The surface this antibody covers is mostly loops, bordered by short stretches of helix. It belongs to a CoA-binding domain-containing protein from Pezizomycotina fungi, and the binder is an Fv with heavy and light variable domains.

Target sequence: METAIRTFFANPRFAVVGASSDTAKYGYKVFAWYLSHGLPVTGINPKTPTILEQQTVPGLDSLEAPSETSVSIITPPAITLKTVERAKELGIKVVWCQPGSENEEVLQFAKNNGITCIANGACVLVDGENGLKLAGRDWKL

Starting design: VH: QVQLVQSGAEVKKPGASVKVSCKASGYTFTKHYLSWVRQAPGQGLEWMGWIDPEEDWSNYAQKLQGRVTMTTDTSTSTAYMELRSLRSDDTAVYYCARHSEDDPDAIDLWGRGTLVTVSS VL: DIQMTQSPSSVSASVGDRVTITCRASQGKELPLAWYQQKPGKAPKLLIYAASTLQSGVPSRFSGSGSGTDFTLTISSLQPEDFATYYCQQSIFYLSTFGGGTKVEIK

Computed backbone of the complex, before any changes:
Amino acid sequence: METAIRTFFANPRFAVVGASSDTAKYGYKVFAWYLSHGLPVTGINPKTPTILEQQTVPGLDSLEAPSETSVSIITPPAITLKTVERAKELGIKVVWCQPGSENEEVLQFAKNNGITCIANGACVLVDGENGLKLAGRDWKL
Amino acid sequence: QVQLVQSGAEVKKPGASVKVSCKASGYTFTKHYLSWVRQAPGQGLEWMGWIDPEEDWSNYAQKLQGRVTMTTDTSTSTAYMELRSLRSDDTAVYYCARHSEDDPDAIDLWGRGTLVTVSS
Amino acid sequence: DIQMTQSPSSVSASVGDRVTITCRASQGKELPLAWYQQKPGKAPKLLIYAASTLQSGVPSRFSGSGSGTDFTLTISSLQPEDFATYYCQQSIFYLSTFGGGTKVEIK
Repeated sequence: METAIRTFFANPRFAVVGASSDTAKYGYKVFAWYLSHGLPVTGINPKTPTILEQQTVPGLDSLEAPSETSVSIITPPAITLKTVERAKELGIKVVWCQPGSENEEVLQFAKNNGITCIANGACVLVDGENGLKLAGRDWKL
Repeated sequence: QVQLVQSGAEVKKPGASVKVSCKASGYTFTKHYLSWVRQAPGQGLEWMGWIDPEEDWSNYAQKLQGRVTMTTDTSTSTAYMELRSLRSDDTAVYYCARHSEDDPDAIDLWGRGTLVTVSS
Repeated sequence: DIQMTQSPSSVSASVGDRVTITCRASQGKELPLAWYQQKPGKAPKLLIYAASTLQSGVPSRFSGSGSGTDFTLTISSLQPEDFATYYCQQSIFYLSTFGGGTKVEIK
């Protein structure tokens, strides 16, 4: 798991699929975590054009450099599967499924297609700062 | 007022199922996660699971996987918890519980509880 | 598995006393922690979230502190209405664990 987390934070850019403007939702907290740490992050939300005063994009297709982007996912497993399928097509190499976002189908697809998938209860809100340290990356709160 | 109103007490036999309802009022139902928490007589609180009404997305405590189903009806702002294959140690007060707008890890609104008694 | 151990399991104290309740996590992760008060026959009530943030409407005599594995709820001057059982909770996403509770009895 530490190797996968190091790989995740080695990329220069990040995206949050399931970013939310609702302060009562984990998609808000995860997006805010990246912003508060000064990490270059794009929020992905098909309905909400601005979250935390940042412009969002509707899907992974709108990322400027997908192959250099690590993706945090906070969606139901069926949506996560579609996201990881599209991630393969775009050359995204590493995803972080927040708790409850993955199932066996998601994990098997990622494995079969060479996508590094952080899952099984790992949470960026818990392990993210240690992950930045493992990758030798500075951050600012 | 902002409140969660739960269905009335139930008496069940072992092997039966129970479905407890929780009607929300005074706030936007889909903006908050809901949890179910139970408390056996004289015991502490046990978290059972969590649901996002907006996404119809639920996650259950591992000990209850396969026996519990949590659903919502957004048209009536009502959450449901069904527990199947009841055992006597399922006797408890069952609470529905709204997660805070300020911190989704905390619960800021509780129903009054529904006593479910499982006895022969 | 993260387990939360509360201590003491009960305490008897007089009105005006300072009461301290502790909660220890089995693992040293930086997880959010909340404190709840439950009076007999009633649902729990949120007192403190994020270890130290006082919930709106909660009297300032309640305070929370701590980080890592060790957390404390303090009642600076115990009042008769503070007779209750207190629970800690760690929760992140759907991962939630309650402590065993601390019963506070007024002498």

Residues are numbered sequentially along each chain, not by an antibody scheme. Binder residues are labelled heavy or light, and unlabelled ones belong to the target. Every structure and outcome here is a computed estimate, not a measurement.

One loop of the site runs from Asp22 to Lys25 and leads into a helix bearing Tyr26 and Lys29. Others carry Ile74 to Pro76, Gln98 to Ser101, and Gly121 to Cys123, the last followed by helical Val126 and Asp127. Each variant is compared with the template, the best design so far, beginning with the starting design.

The first variant combines heavy Trp57→Ser and light Lys29→Phe. The tryptophan, in CDR-H2, lies against Ile74, Thr75, Pro76 and Gly100 and hydrogen-bonds to the Gly100 backbone, while the CDR-L1 lysine rests on Val126. Is this variant predicted to bind better?

Result: No, predicted far worse. No reliable pose emerges. Losing the broad indole surface is a plausible cause, but the two substitutions cannot be separated.

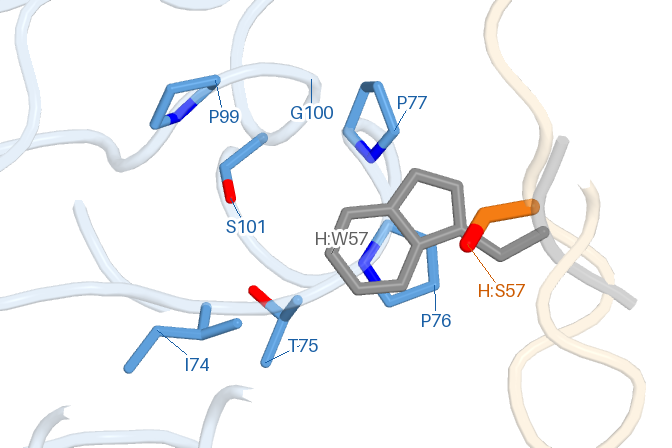
Heavy Trp57→Ser laid onto the template's pose near Ile74 to Pro77 and Pro99 to Ser101, with the old side chain gray, the new one orange and the target blue. Each close-up shows one of several predicted models, with close polar atoms joined by dashes; the text counts only contacts that most of the models share.

Light Phe93, in CDR-L3, packs against Tyr26, Ile74, Gln98, Pro99 and Cys123, and its backbone hydrogen-bonds to Tyr26. Does light Phe93→Trp disrupt the modelled association?

Result: No, it is essentially unaffected. Tryptophan gives up Cys123 but reaches Val30 and bonds to the Pro99 backbone. The site seems to accept a larger ring without rewarding it.

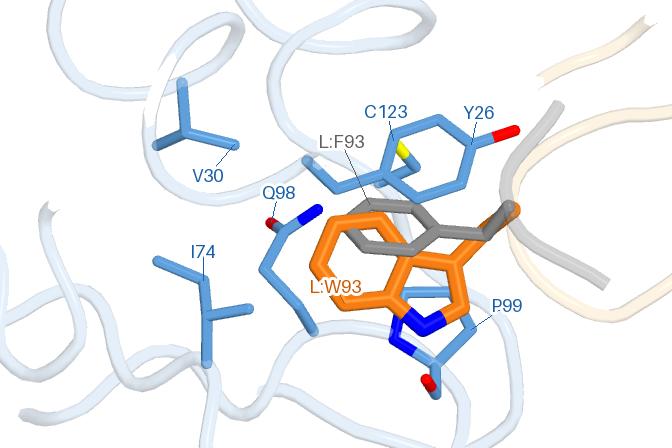
Light Phe93→Trp among Tyr26, Val30, Ile74, Gln98, Pro99 and Cys123.

Light Phe93→Asn changes the same ring, together with heavy Glu54→Gln. That CDR-H2 glutamate forms a salt bridge with Lys25 but sits near the like-charged Asp22. Is the pair predicted to enhance affinity, reduce it or be neutral?

Result: Strongly affinity-reducing. Glutamine holds Lys25 by a hydrogen bond only. Asparagine finds Gly121 and keeps Pro99 but leaves Tyr26 and Ile74, and heavy Asp105 loses its salt bridge to Lys29. Weaker charge pairing and lost nonpolar packing could both contribute.

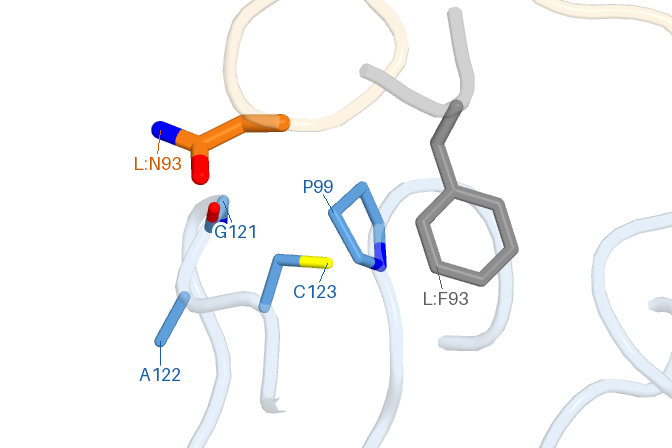
Light Phe93→Asn near Pro99 and Gly121 to Cys123, with the old binder laid onto the new pose.

Heavy Glu54→Asn alters the Lys25 partner again, and light Lys29→His changes the residue lying on Val126. Is this predicted to be the better binder?

Result: No, predicted worse. Each new side chain only grazes its former partner. Both are shorter and largely uncharged, so reach or charge may matter.

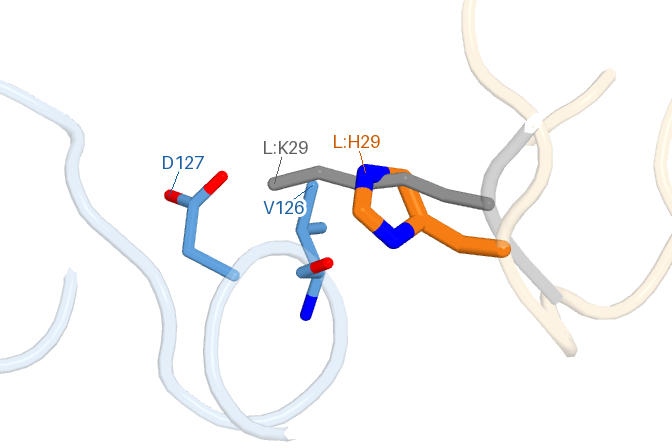
Light Lys29→His beside Val126 and Asp127, with the old binder laid onto the new pose.

Heavy His32, in CDR-H1, just brushes Lys25, and light Ser91, in CDR-L3, has no lasting contact with the target. Do heavy His32→Arg and light Ser91→Gly disrupt the predicted association?

Result: No, they promote it, and this variant becomes the template. Arginine only skims Ala24 and Lys25, and glycine makes no steady contact. Heavy Glu101 gains a hydrogen bond to Thr23, while heavy Asp105 loses its bridge to Lys29. Direct contacts do not explain the gain, which may come from loop adjustments.

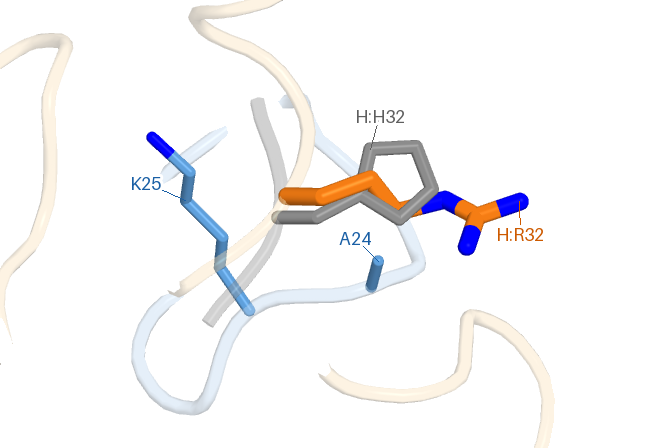
Heavy His32→Arg beside Ala24 and Lys25.

In this template, heavy Glu55 in CDR-H2 pairs with Lys47, and heavy Pro104 in CDR-H3 sits against Tyr26 and Lys29. How should heavy Glu55→His with heavy Pro104→Met be classed for predicted affinity?

Result: Strongly affinity-reducing. Methionine adds contact with Ala24 and Lys25, but histidine has no steady partner. The lost salt bridge or a change in loop shape may outweigh the extra packing.

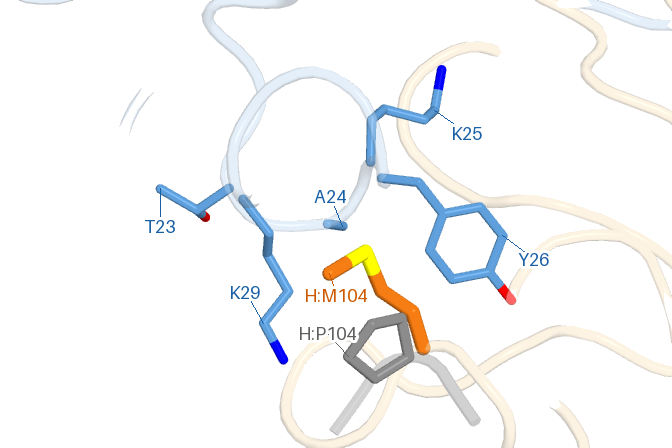
Heavy Pro104→Met against Thr23 to Tyr26 and Lys29.

Heavy Pro104→Val puts a compact branched residue where proline meets Tyr26 and Lys29, and light Phe93→Met replaces the ring between Tyr26 and Pro99. Is this variant predicted to bind better?

Result: No, predicted comparable. The pose shifts, valine adds Ala24 and Lys25, and methionine keeps the ring's packing partners except Cys123. Both sites appear to tolerate these nonpolar replacements, though opposite effects could be cancelling.

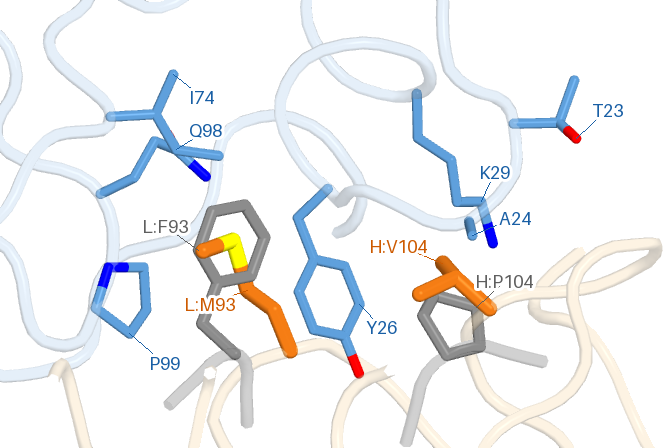
Light Phe93→Met and heavy Pro104→Val with Thr23, Ala24, Tyr26, Lys29, Ile74, Gln98 and Pro99.

Light Tyr94, in CDR-L3, rests on Gly100. Does light Tyr94→Glu disrupt the modelled association?

Result: No, it is about unchanged. Glutamate leaves Gly100 and sits near the like-charged Glu102, while light Ile92 gains contact with Tyr26. The tyrosine ring seems dispensable here.

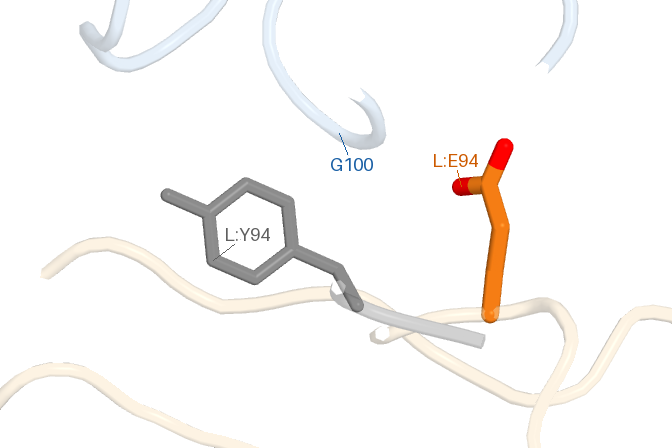
Light Tyr94→Glu near Gly100, with the old binder laid onto the new pose.

Light Tyr94→Lys tries the opposite charge there, alongside heavy Tyr33→Phe. That CDR-H1 tyrosine packs against Lys25 and Tyr26 and hydrogen-bonds to the Tyr26 backbone. Is the predicted effect on affinity enhancing, reducing or neutral?

Result: Strongly affinity-reducing. Phenylalanine keeps the packing but cannot make the bond, and lysine lies against Gly121. The pose moves, breaking the heavy Thr30 bond to Lys25 and the heavy Glu101 bond to Thr23. The missing hydroxyl is a reasonable suspect, though the lysine may share the blame.

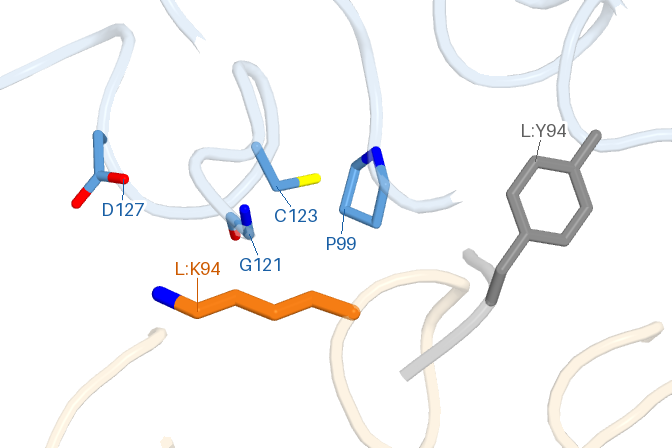
Light Tyr94→Lys near Pro99, Gly121, Cys123 and Asp127, with the old binder laid onto the new pose.

Heavy Lys31, in CDR-H1, lightly touches Asp22, Ala24 and Lys25, while light Ile92, in CDR-L3, packs against Pro99. Is heavy Lys31→Asn with light Ile92→Met predicted to bind better?

Result: No, predicted worse. Both keep the same neighbours, so the contacts offer little explanation. Removing a positive charge near Asp22 is one possibility.

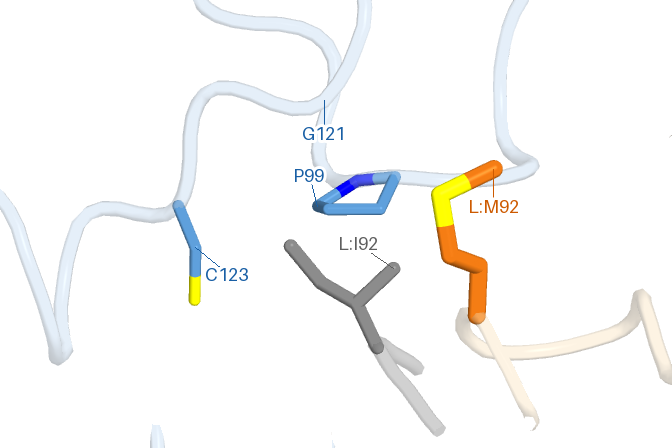
Light Ile92→Met with Pro99, Gly121 and Cys123.

Heavy Pro104→Val returns to the spot beside Tyr26 and Lys29, now with light Lys29→Arg. The light-chain lysine currently rests on Val126 and pairs with Asp127. Do these substitutions disrupt the predicted association?

Result: No, they promote it, and both enter the template. Valine adds Ala24. Arginine keeps the lysine's contacts and also bonds to the Gly121 backbone, as its broad guanidinium group is well suited to do. Either substitution, or both, could supply the gain.

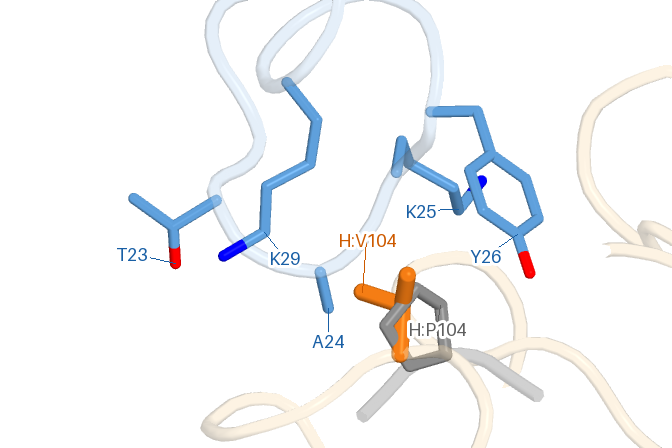
Heavy Pro104→Val against Thr23 to Tyr26 and Lys29.

Heavy Tyr33→Gly removes the ring that meets Lys25 and Tyr26, and heavy Asn59→Ser shortens a CDR-H2 residue at the fringe of Gly100. Is the pair predicted to enhance affinity, reduce it or be neutral?

Result: Strongly affinity-reducing. Serine still grazes Gly100, but glycine has no steady contact, and heavy Thr30 loses its bond to Lys25. Losing the tyrosine's packing and hydrogen bond is the likelier cause.

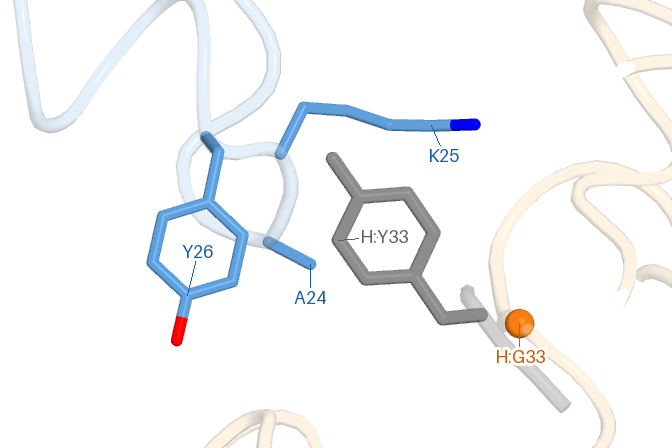
Heavy Tyr33→Gly beside Ala24, Lys25 and Tyr26.

Light Ile92 now lies against Cys123 and Val126. Is light Ile92→Trp predicted to give the better binder?

Result: No, predicted worse. Tryptophan keeps both partners, but the pose shifts, and heavy Thr30 and heavy Tyr33 lose their hydrogen bonds to the target. The bulky ring may lever the binder out of position.

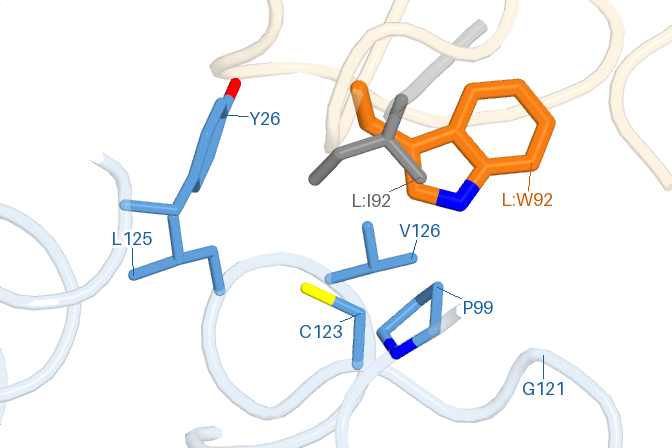
Light Ile92→Trp among Tyr26, Pro99, Gly121, Cys123, Leu125 and Val126.

Heavy Val104 packs against Ala24, Tyr26 and Lys29. Does heavy Val104→Asp disrupt the modelled association?

Result: Yes, severely. Aspartate forms no salt bridge with Lys29, nor any other steady contact. This spot probably offers mainly nonpolar surface, including the lysine's carbon chain, where a carboxylate would be costly to bury.

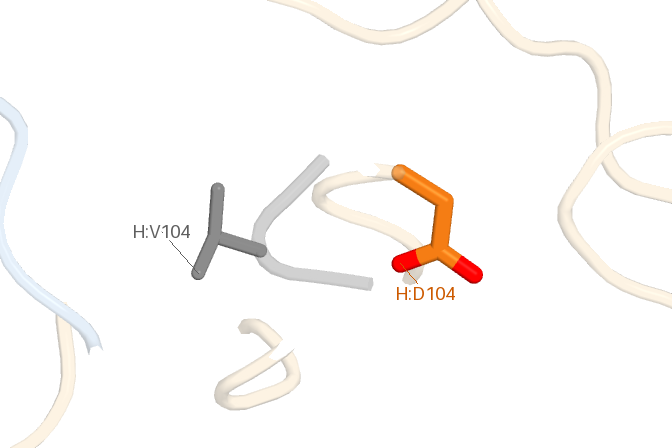
Heavy Val104→Asp, with the old binder laid onto the new pose and no target residues drawn.

Heavy Tyr33→Trp enlarges the ring at Lys25 and Tyr26, while light Leu31→Val trims a CDR-L1 residue resting on Val126. How should this variant be classed for predicted affinity?

Result: Affinity-reducing. The pose shifts, tryptophan only brushes Lys25, and valine no longer holds Val126. Like phenylalanine and glycine, tryptophan fails to reproduce the bond to Tyr26, though the shorter light-chain residue may also cost something.

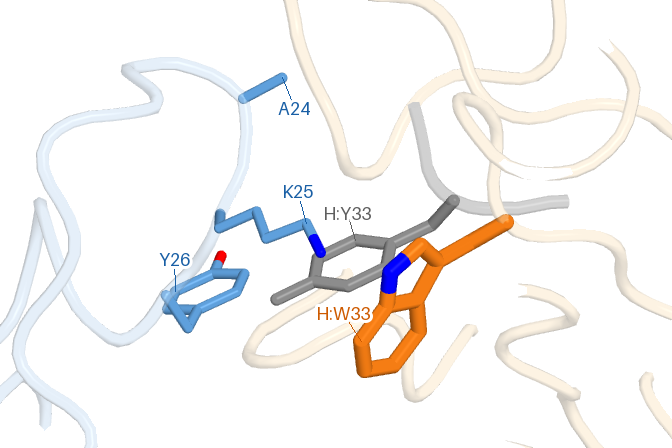
Heavy Tyr33→Trp beside Ala24, Lys25 and Tyr26.

Heavy Asp105, in CDR-H3, packs against Tyr26 and hydrogen-bonds to it. Is heavy Asp105→Met predicted to bind better?

Result: Yes, predicted better, and it becomes the template. Methionine engages Tyr26 only through a backbone hydrogen bond, so added contact is not the explanation. The aspartate no longer paired with Lys29, and removing an unpaired charge from the interface may help.

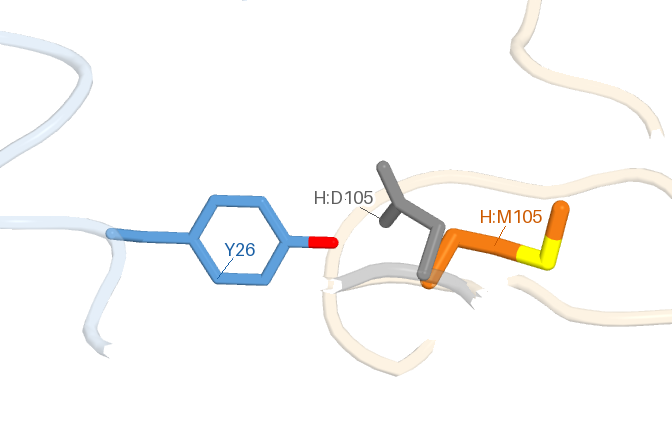
Heavy Asp105→Met beside Tyr26.

Heavy Glu55 now just grazes Pro76, and light Leu95, in CDR-L3, packs against Pro99. Do heavy Glu55→Gln and light Leu95→Phe disrupt the predicted association?

Result: Yes, they do. Glutamine settles against Pro76, but phenylalanine loses Pro99 and light Ile92 loses Val126. The ring may fit this loop poorly, although the lost charge could matter too.

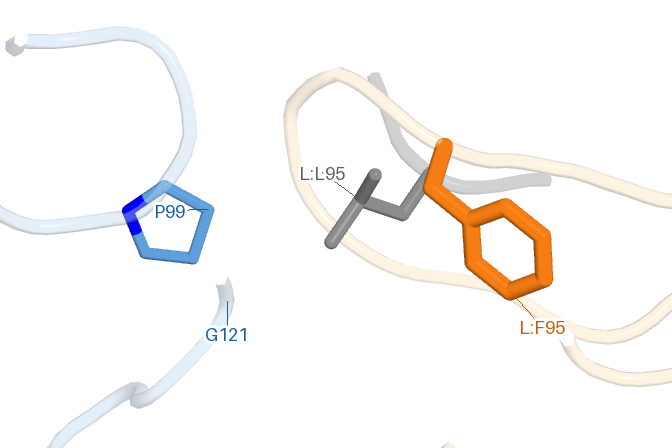
Light Leu95→Phe near Pro99 and Gly121.

The best design is therefore the heavy Asp105→Met variant, which also carries heavy His32→Arg, heavy Pro104→Val, light Lys29→Arg and light Ser91→Gly. It is predicted to bind far better than the starting design, with a confidently modelled interface.

Final design: VH: QVQLVQSGAEVKKPGASVKVSCKASGYTFTKRYLSWVRQAPGQGLEWMGWIDPEEDWSNYAQKLQGRVTMTTDTSTSTAYMELRSLRSDDTAVYYCARHSEDDVMAIDLWGRGTLVTVSS VL: DIQMTQSPSSVSASVGDRVTITCRASQGRELPLAWYQQKPGKAPKLLIYAASTLQSGVPSRFSGSGSGTDFTLTISSLQPEDFATYYCQQGIFYLSTFGGGTKVEIK

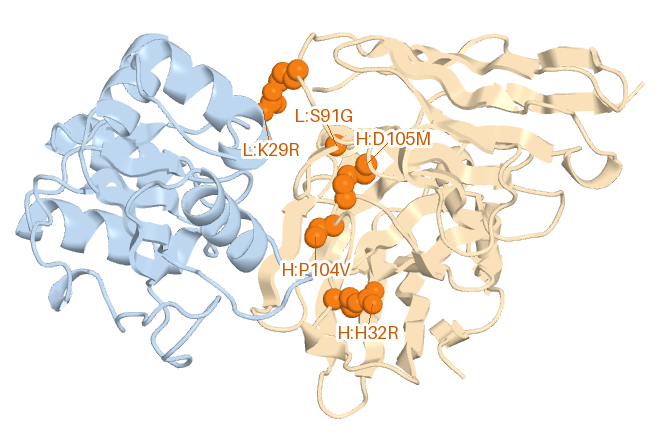
The final complex, with the target pale blue, the binder pale orange and side chains that differ from the start as orange spheres.

The predictions favor a binder that surrounds Lys25 and Tyr26. That means tyrosine at heavy 33 for both packing and hydrogen bonding, acidic heavy Asp52 and heavy Glu54 facing Lys25, and a compact nonpolar residue at heavy 104. At heavy 105, methionine is favored over aspartate.

Across the other loops, the favored design keeps heavy Trp57 over Ile74 to Pro76 and a large nonpolar residue at light 93, where phenylalanine, tryptophan and, in one pairing, methionine serve similarly. Light Leu31 and light Ile92 cover Val126, light Leu95 meets Pro99, and the long, positive light Arg29 reaches Asp127 and Gly121.

The clearest things to avoid are aspartate at heavy 104 and tryptophan at light 92. Variants that replace heavy Tyr33, shrink heavy Trp57, neutralize heavy Glu54 or heavy Glu55, or put asparagine at light 93 are also predicted to bind worse, although each of those changes comes with a second substitution.